Substitutions in a nanobody against a DinB-like protein

The target, a DinB-like domain-containing protein: MTQHIFEFIINSRKGFLRLIDDLSLEELNQIPDGFNNNIFWNFSHIVVSTQTLSYVRTGIRADTSGVKYNEDYKKDTKPTRTVTQEEVYEFKTLALSTIEQIQSDYDKGIFNTITPYSTATYGSEMNTIEEVLIATLSHDNLHWGYAQAQRRVIKNIK

The starting nanobody: EVQLVESGGGVVQPGGSLRLSCAASGSISRFGTMAWYRQAPGKQRELVALITSSGLTFSADSVKGRFTISRVNAKDTVYLQMNSLRPEDTALYYCYMIAREVAGQVHYWGQGTLVTVSS

Backbone model:
């Protein structure tokens, strides 16, 4: 069960990474008509959110100080600057390594006891890291689907 | 201080093969995700392939099936096996790494190794 959850999250990350890799820096920064954010924000948001959902909300880490770019991409943010090529390189490499880190810490028993919590989006209290990972998979796919819609607008696909 | 040193570039005919190496050295507790990027004249630097410390890989569609990234952790070395080379693969190839350090994520670039595919 847990091995499949990690496999699904990794496969979703690879799919989103492929979408990102197919776009120019300008396209990644573009806010399409009808949207309040851009493709790169949605990509970076899941990378940042995975870290806060697994480590901070669970009480494993005390705060978000170890989550680079959290203030730019956390819940309720939107693009306020043009993202540089260097930042894109960074997030492309973080997309898979953040999941790998969770998998490594899972195997080490780091998540054997967590602080239960819930989110407004999903409602249900999560009492185990496995439940957090299920929510993570759903969240990743939500934003990946959203970014696919944004791509259709940017590319004028009808 | 971490240093990334690429090698294995050169001139090759279309359809040929090359193997790039990137050796990482320095005082780092763990070598994280490593990647190959390339930059052709007049173009933006683009991802070719990446490999995490546990061996998860991703390759750009343009090289999928032709290029294979691998690593030997005991040697702190990442490789890019390039088969069925095409003129559009001509570029400077750069090694890139994100390290897991206490003060946040630190990233490093190599100097680049030139690959030229021409008849």
């Amino acid at each position: 069960m847990t091995q499949h959850i990690f496999e699904f999250i990794i496969n979703s990350r690879k799919g989103f990474l492929r979408l990102i890799d197919d776009l120019s820096l300008e396209e990644l920064n573009q806010i399409p008509d009808g949207f309040n954010n851009n493709i790169f924000w949605n990509f970076s948001h899941i990378v940042v959110s995975t870290q806060t959902l697994s480590y901070v909300r669970t009480g494993i880490r005390a705060d978000t100080s170890g989550v680079k770019y959290n203030e730019d991409y956390k819940k309720d943010t939107k693009p306020t600057r043009t993202v540089t090529q260097e930042e894109v390189y960074e997030f492309k490499t973080l997309a898979l390594s953040t999941i790998e880190q969770i998998q490594s810490d899972y195997d080490k028993g780091i998540f054997n006891t967590i602080t239960p919590y819930s989110t407004a989006t999903y409602g249900s209290e999560m009492n185990t890291i496995e439940e957090v990972l299920i929510a993570t998979l759903s969240h990743d796919n939500l934003h990946w689907g959203y970014a696919q819609a944004q791509r259709r607008v940017i590319k004028n696909i009808k | 201080e971490v240093q990334l040193v690429e090698s294995g570039g050169g001139v090759v005919q279309p359809g040929g093969s090359l193997r790039l190496s990137c050796a990482a050295s320095g005082s780092i507790s763990r070598f994280g995700t490593m990647a190959w990027y390339r930059q052709a004249p007049g173009k933006q630097r683009e991802l070719v392939a990446l490999i995490t410390s546990s061996g998860l890989t991703f390759s750009a569609d343009s090289v999928k099936g032709r290029f294979t990234i691998s690593r030997v952790n005991a040697k702190d070395t990442v490789y890019l096996q390039m088969n069925s080379l095409r003129p559009e693969d001509t570029a400077l190839y750069y090694c890139y790494m994100i390290a897991r350090e206490v003060a946040g994520q630190v990233h490093y670039w190599g100097q680049g190794t030139l690959v030229t595919v021409s008849s």

The site is mostly helical. The binder's CDR2 lies against target Ile10, Lys14, Leu17, Arg18 and Glu100, while CDR3 and nearby framework residues cover the target helix bearing Glu86, Tyr89, Glu90, Thr93 and Leu94.

Every structure and binding verdict here comes from computation, not measurement. Each round modifies the best design so far, called the reference. Numbering runs sequentially along each chain, without an antibody scheme.

Round 1. Q: How does Phe58Tyr, in CDR2, rank against the reference in predicted binding? A: Below it. Phe58 packs against target Leu17 and Arg18. Tyrosine keeps both, adds Lys14 and hydrogen-bonds to Asp21. Elsewhere, binder Leu47 gains target Lys92, while binder Ile98 loses target Glu90. These contacts do not readily explain the drop, and the starting design stays.

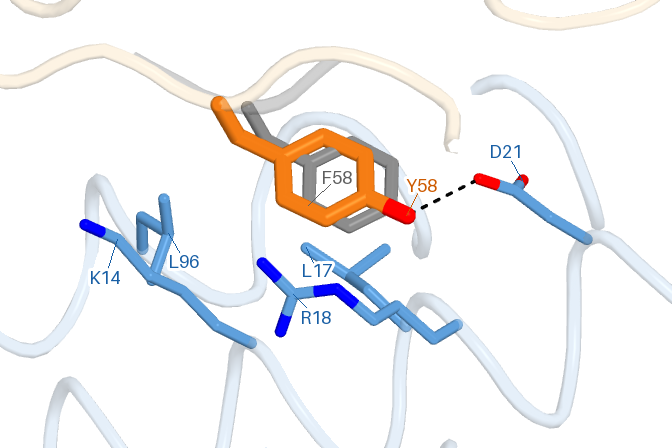
Phe58Tyr near target Lys14, Leu17, Arg18 and Asp21, with the old side chain gray, the new one orange and target residues blue. Only one of the repeated predictions is pictured each time, with dashes for its possible hydrogen bonds; the discussion ignores those that don't recur across predictions.

Round 2. Q: Is Ser54Phe, in CDR2, good or bad news for predicted binding? A: Neither, and it is not adopted. Ser54 hydrogen-bonds to target Glu100 through both side chain and backbone. Phenylalanine keeps the backbone bond and packs against Glu100 and Ser104, while binder Tyr37 gains hydrogen bonds to the target. The serine hydroxyl appears replaceable.

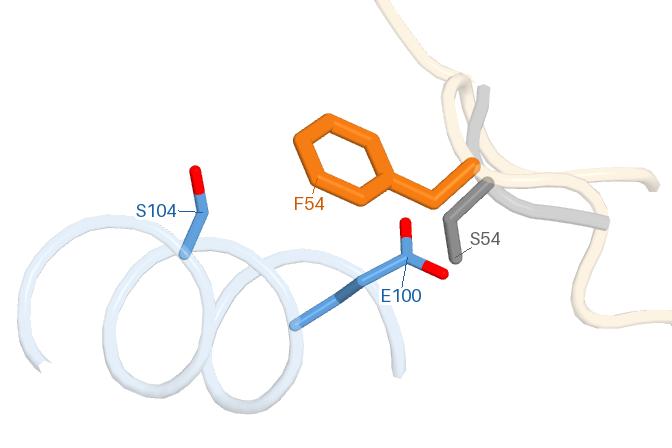
Ser54Phe beside target Glu100 and Ser104.

Round 3. Q: Following Ile98Tyr, in CDR3, how does the binder compare with the reference? A: It is predicted to bind better. Ile98 rests on target Glu90, Thr93 and Leu94. Tyrosine preserves that packing and adds a hydrogen bond to Glu90, and binder Phe58 picks up target Lys14. A ring with a polar tip plausibly suits this partly greasy, partly acidic patch. This variant becomes the reference.

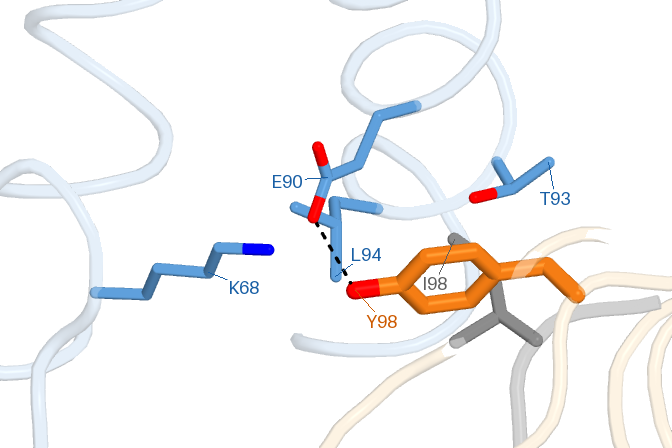
Ile98Tyr with target Lys68, Glu90, Thr93 and Leu94.

Round 4. Q: What does Gln105Leu, in CDR3, do to the modelled interaction? A: Nothing notable. Gln105 only grazes target Lys68 and Glu90, whereas leucine settles against Lys68. Nonpolar contact with a flexible lysine probably offers little, and the glutamine stays.

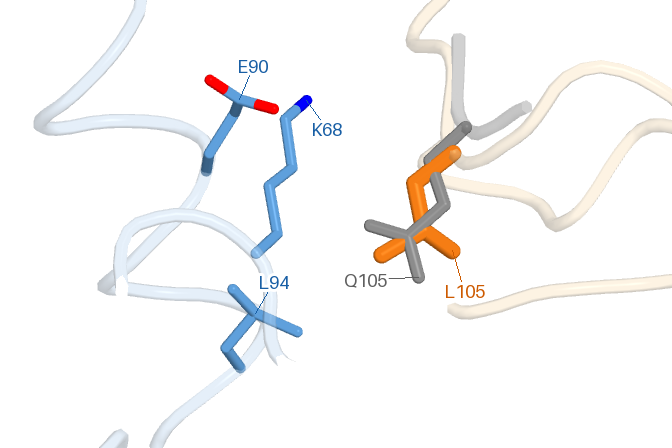
Gln105Leu near target Lys68, Glu90 and Leu94.

Round 5. Q: Suppose Leu56Val is introduced in CDR2: what happens to predicted binding? A: Probably little. Leu56 packs against target Ile10 and Leu96, which the shorter valine hardly reaches. Binder Ser53 and the Ser54 backbone also lose hydrogen bonds to target Glu100. The contacts leave it unclear why these losses cost so little. Leucine is retained.

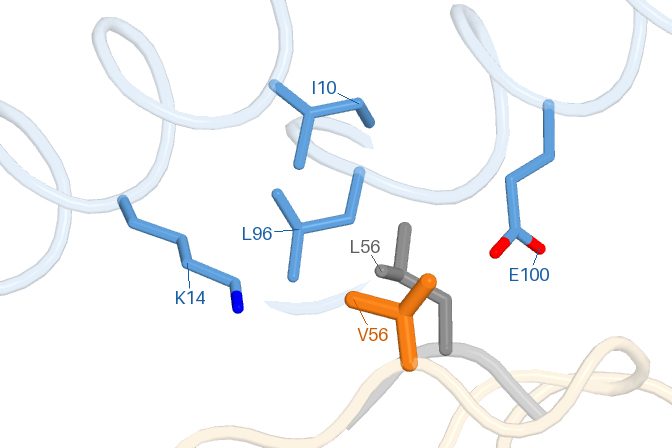
Leu56Val among target Ile10, Lys14, Leu96 and Glu100.

Round 6. Q: Does the His107Lys variant, changed in CDR3, hold the target more tightly? A: Seemingly not; its predicted grip stays similar. His107 hydrogen-bonds to target Glu86 and packs against it and Glu90. Lysine forms salt bridges with both, while binder Tyr96 loses its packing on target Tyr89. Competition from water may limit what those salt bridges are worth. The reference stands.

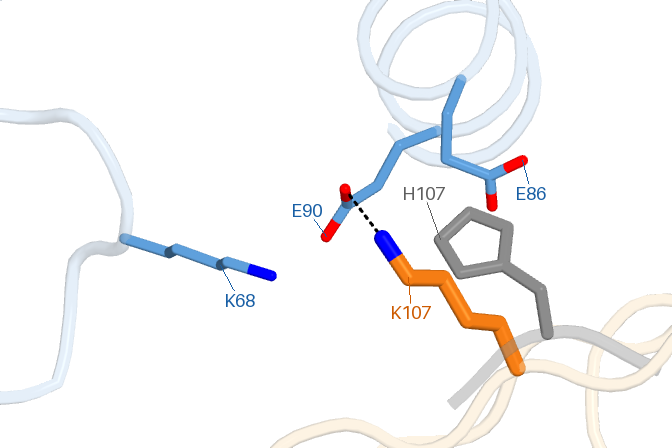
His107Lys with target Lys68, Glu86 and Glu90.

Round 7. Q: Where does Ser59Asn, in CDR2, rank in predicted binding? A: Level with the reference. Ser59 makes a backbone hydrogen bond to target Arg18, whereas asparagine has no lasting contact. Binder His107 also stops packing on target Glu86. Neither interaction seems essential, and the substitution is set aside.

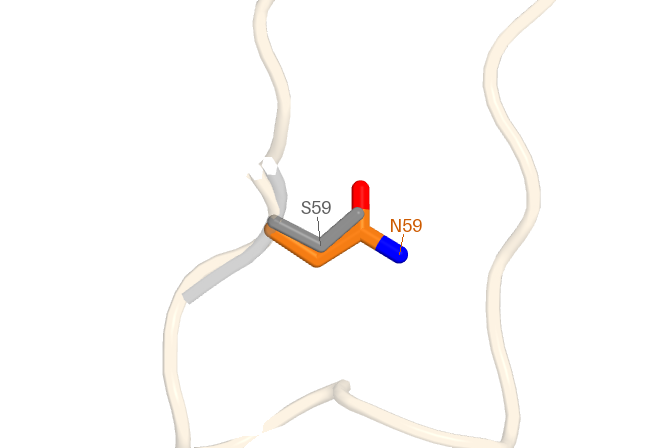
Ser59Asn, with no target residue close enough to draw.

Round 8. Q: What kind of news is Ser53Lys/Leu56Lys/Tyr96Met, spanning CDR2 and CDR3? A: Very bad: predicted binding falls sharply. In the reference, Ser53 hydrogen-bonds to target Glu100, Leu56 packs on Ile10 and Leu96, and Tyr96 lies against Tyr89 and Thr93. The variant has no reliable pose, so its contacts are unknown. Placing a charge against nonpolar residues at position 56 could hurt, but the substitutions cannot be separated. None is kept.

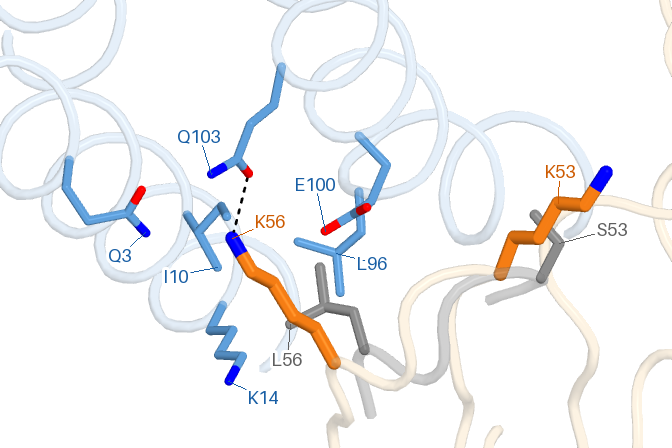
Leu56Lys and Ser53Lys near target Ile10, Lys14, Leu96 and Glu100.

Round 9. Q: After Leu56Phe/Phe58Gln/Tyr98Asp, in CDR2 and CDR3, how does the binder compare? A: It is predicted to bind far worse and is discarded. The model cannot place it with confidence. Aromatic rings are removed from both the target's Lys14, Leu17 and Arg18 patch and its Glu90 patch, where aspartate might also be repelled. Position 56 grows as well, so blame cannot be assigned.

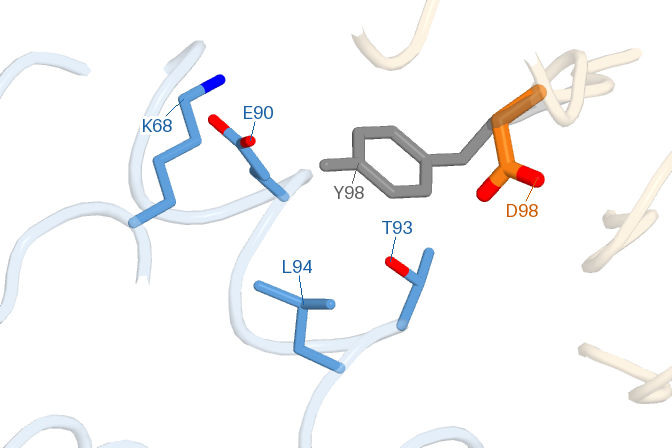
Tyr98Asp laid onto the earlier design's pose, with target Lys68, Glu90, Thr93 and Leu94.

Round 10. Q: What does Leu56Tyr alone do to the predicted interaction? A: It loosens it greatly, leaving no dependable pose. Leucine fits against target Ile10 and Leu96, and valine is tolerated there, so a long, rigid ring with a hydroxyl may be too much for the space. Leu56 stays.

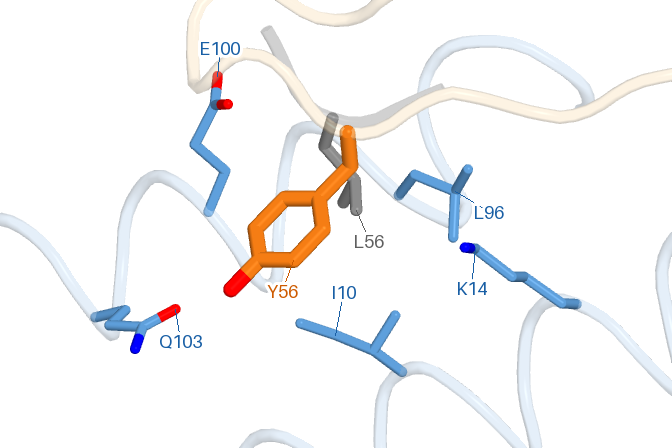
Leu56Tyr laid onto the earlier design's pose, near target Ile10, Lys14, Leu96 and Glu100.

Round 11. Q: If Tyr98Arg is introduced, what happens to binding? A: It is expected to weaken severely, and no trustworthy pose emerges. Arginine could in principle pair with target Glu90, but it may replace tyrosine's packing on Thr93 and Leu94 poorly. Since isoleucine also supports a modelled complex, nonpolar surface seems to matter more here than opposite charge. Tyr98 remains.

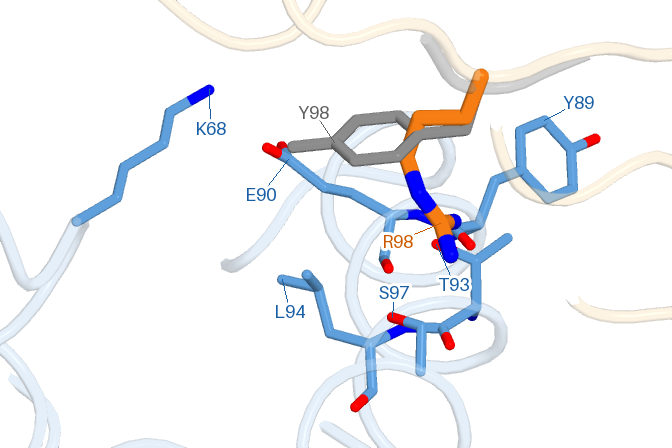
Tyr98Arg laid onto the earlier design's pose, with target Tyr89, Glu90, Thr93 and Leu94.

Round 12. Q: Does Thr52Arg/Ser54Tyr/Ser59Trp, all in CDR2, grip the target more tightly? A: Seemingly not; the predicted grip is far looser, and the pose is uncertain. The small original residues hydrogen-bond to the target, Thr52 and Ser54 to Glu100 and Ser59 to Arg18. Crowding is plausible, though position 54 accepts phenylalanine and no culprit is isolated. The reference is unchanged.

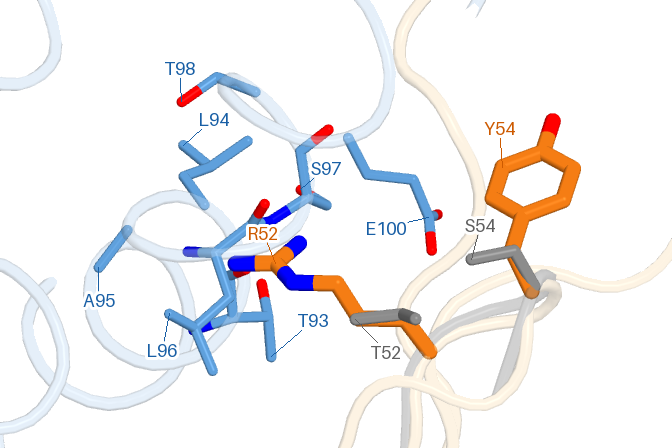
Thr52Arg and Ser54Tyr laid onto the earlier design's pose, near target Thr93, Leu96, Ser97 and Glu100.

Round 13. Q: How does Thr33Leu/Phe58Gln/Tyr98Asn, touching every CDR, rank in predicted binding? A: Far below the reference, without a credible pose. Thr33, which packs on target Thr93, grows larger, while the rings over target Leu17 and Leu94 give way to smaller amides. Lost packing is a reasonable guess, though each substitution's share is unknown. All are dropped.

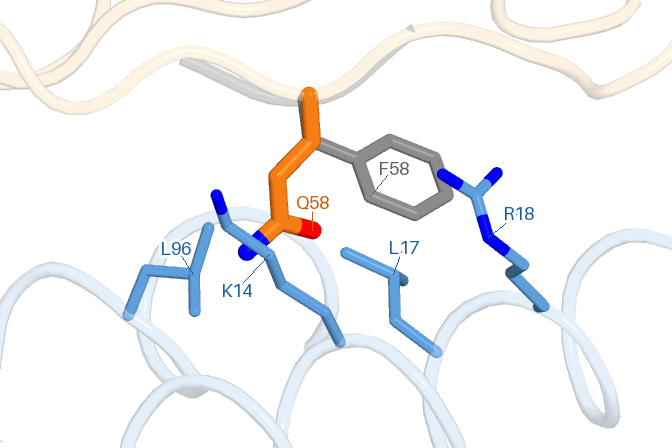
Phe58Gln laid onto the earlier design's pose, with target Lys14, Leu17, Arg18 and Leu96.

Round 14. Q: Is Leu56Phe on its own good or bad news? A: Bad: predicted binding suffers. Phenylalanine keeps leucine's contact with target Ile10 but trades Leu96 for Glu100. Together with the valine and tyrosine results, this suggests a spot better shaped for a compact aliphatic side chain than a ring. Leucine stays.

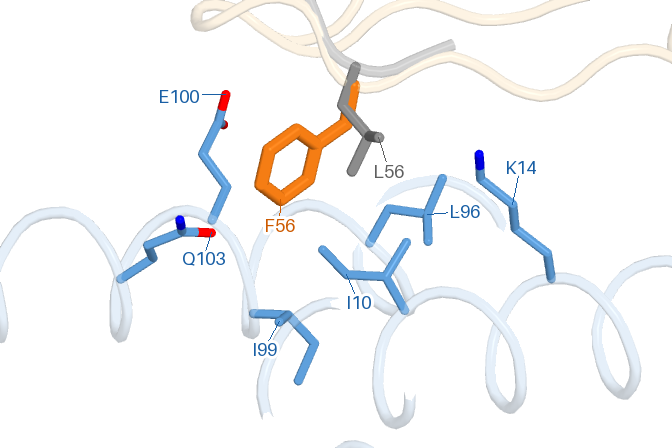
Leu56Phe among target Ile10, Lys14, Leu96, Ile99 and Glu100.

Round 15. Q: Following Thr33Ser/Phe58Ile/Tyr98Asp, again spanning the CDRs, how does the binder fare? A: It is predicted to bind far worse, with no convincing placement. Serine removes a methyl group near target Thr93, isoleucine replaces the ring over Leu17 and Arg18, and aspartate would bring negative charge toward Glu90. Any of these could contribute, and none carries forward.

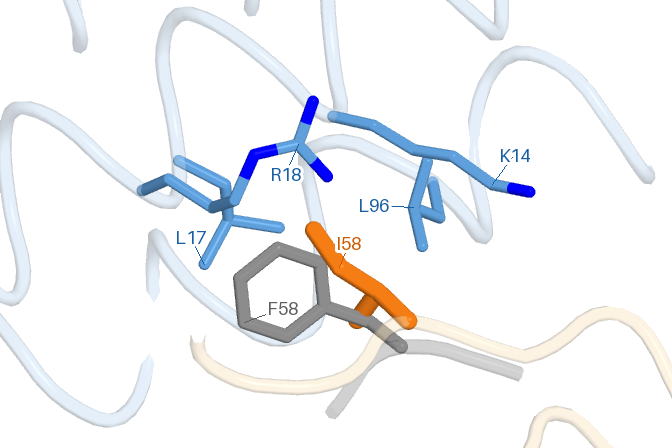
Phe58Ile laid onto the earlier design's pose, with target Lys14, Leu17, Arg18 and Leu96.

Round 16. Q: What does Ser54Leu/Phe58Tyr/Glu101Leu, in CDR2 and CDR3, do to the predicted interaction? A: It tightens it, and this becomes the reference. Leu54 loses serine's side-chain hydrogen bond to target Glu100 but keeps the backbone bond and packing. Tyr58 retains target Lys14, Leu17 and Arg18, adds Leu96, and hydrogen-bonds to Asp21 and the Arg18 backbone. Position 101 makes no stable contact before or after. Elsewhere, binder Gln44 gains target Ser24 and binder Thr52 gains target Leu96. Phe58Tyr alone ranks worse in the starting design, so context may matter, and the credit belongs to the combination.

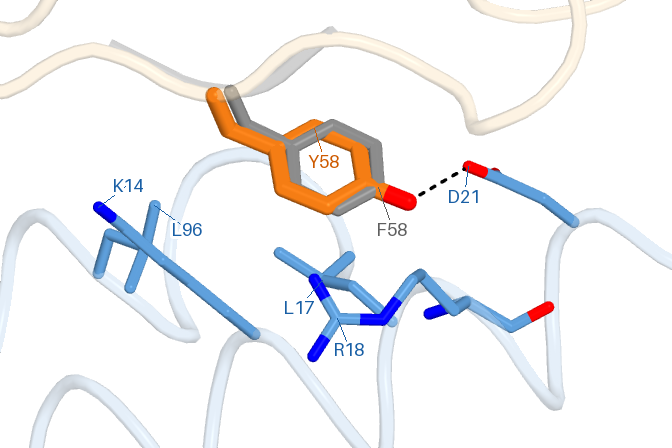
Phe58Tyr with target Lys14, Leu17, Arg18, Asp21 and Leu96.

Round 17. Q: Suppose Thr33Val/Leu50Ile/Leu56Gln is introduced in CDR1 and CDR2: what happens? A: Predicted binding weakens, so the reference stands. Val33 still packs on target Thr93, and position 50 still only brushes the target. Gln56 keeps target Ile10 and hydrogen-bonds to Lys14 but gives up Leu96. Binder Gln44 and Tyr96 lose packing on target Ser24 and Tyr89, respectively, and binder Trp109 loses its hydrogen bond to target Glu86. These scattered losses may outweigh the new bond, though no substitution is isolated.

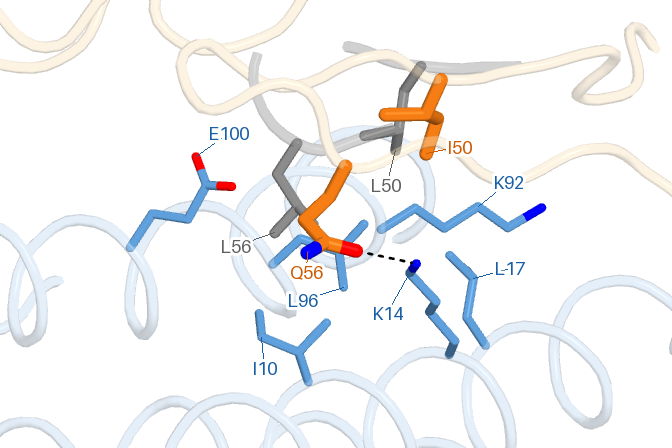
Leu56Gln and Leu50Ile near target Ile10, Lys14, Leu17, Lys92 and Leu96.

The best design overall comes from round 16 and carries Ser54Leu/Phe58Tyr/Ile98Tyr/Glu101Leu. It is predicted to bind far better than the start, with a confidently modelled interface.

Its sequence: EVQLVESGGGVVQPGGSLRLSCAASGSISRFGTMAWYRQAPGKQRELVALITSLGLTYSADSVKGRFTISRVNAKDTVYLQMNSLRPEDTALYYCYMYARLVAGQVHYWGQGTLVTVSS

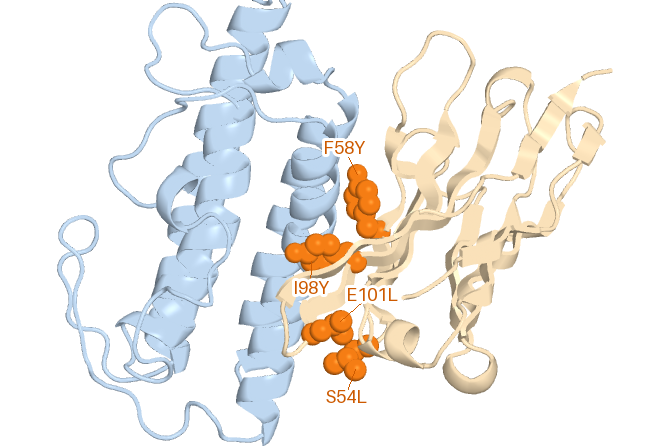
The final complex, with the target pale blue, the binder pale orange and side chains that differ from the start as orange spheres.

What does this target want? The predictions favor tyrosine at binder position 98, covering target Thr93 and Leu94 while hydrogen-bonding to Glu90. They favor a modest aliphatic residue at 56, beside target Ile10 and Leu96. At 58 they favor an aromatic ring over target Lys14, Leu17 and Arg18, with tyrosine coming out ahead only in combination.

Around these positions, the best model keeps small polar Thr52 and Ser53, plus the backbone of residue 54, bonded to target Glu100. Binder Tyr37, Arg45, Tyr96 and Trp109 pack around target Tyr89, although none is tested individually. Positions 54, 59, 105 and 107 tolerate the single substitutions tried, without predicted gain.

The predictions argue against aromatic rings at 56, arginine at 98, and combinations that strip the rings from both 58 and 98. They also suggest that an extra hydrogen bond or salt bridge is no guarantee of improvement, and that preserving well-fitted nonpolar packing comes first.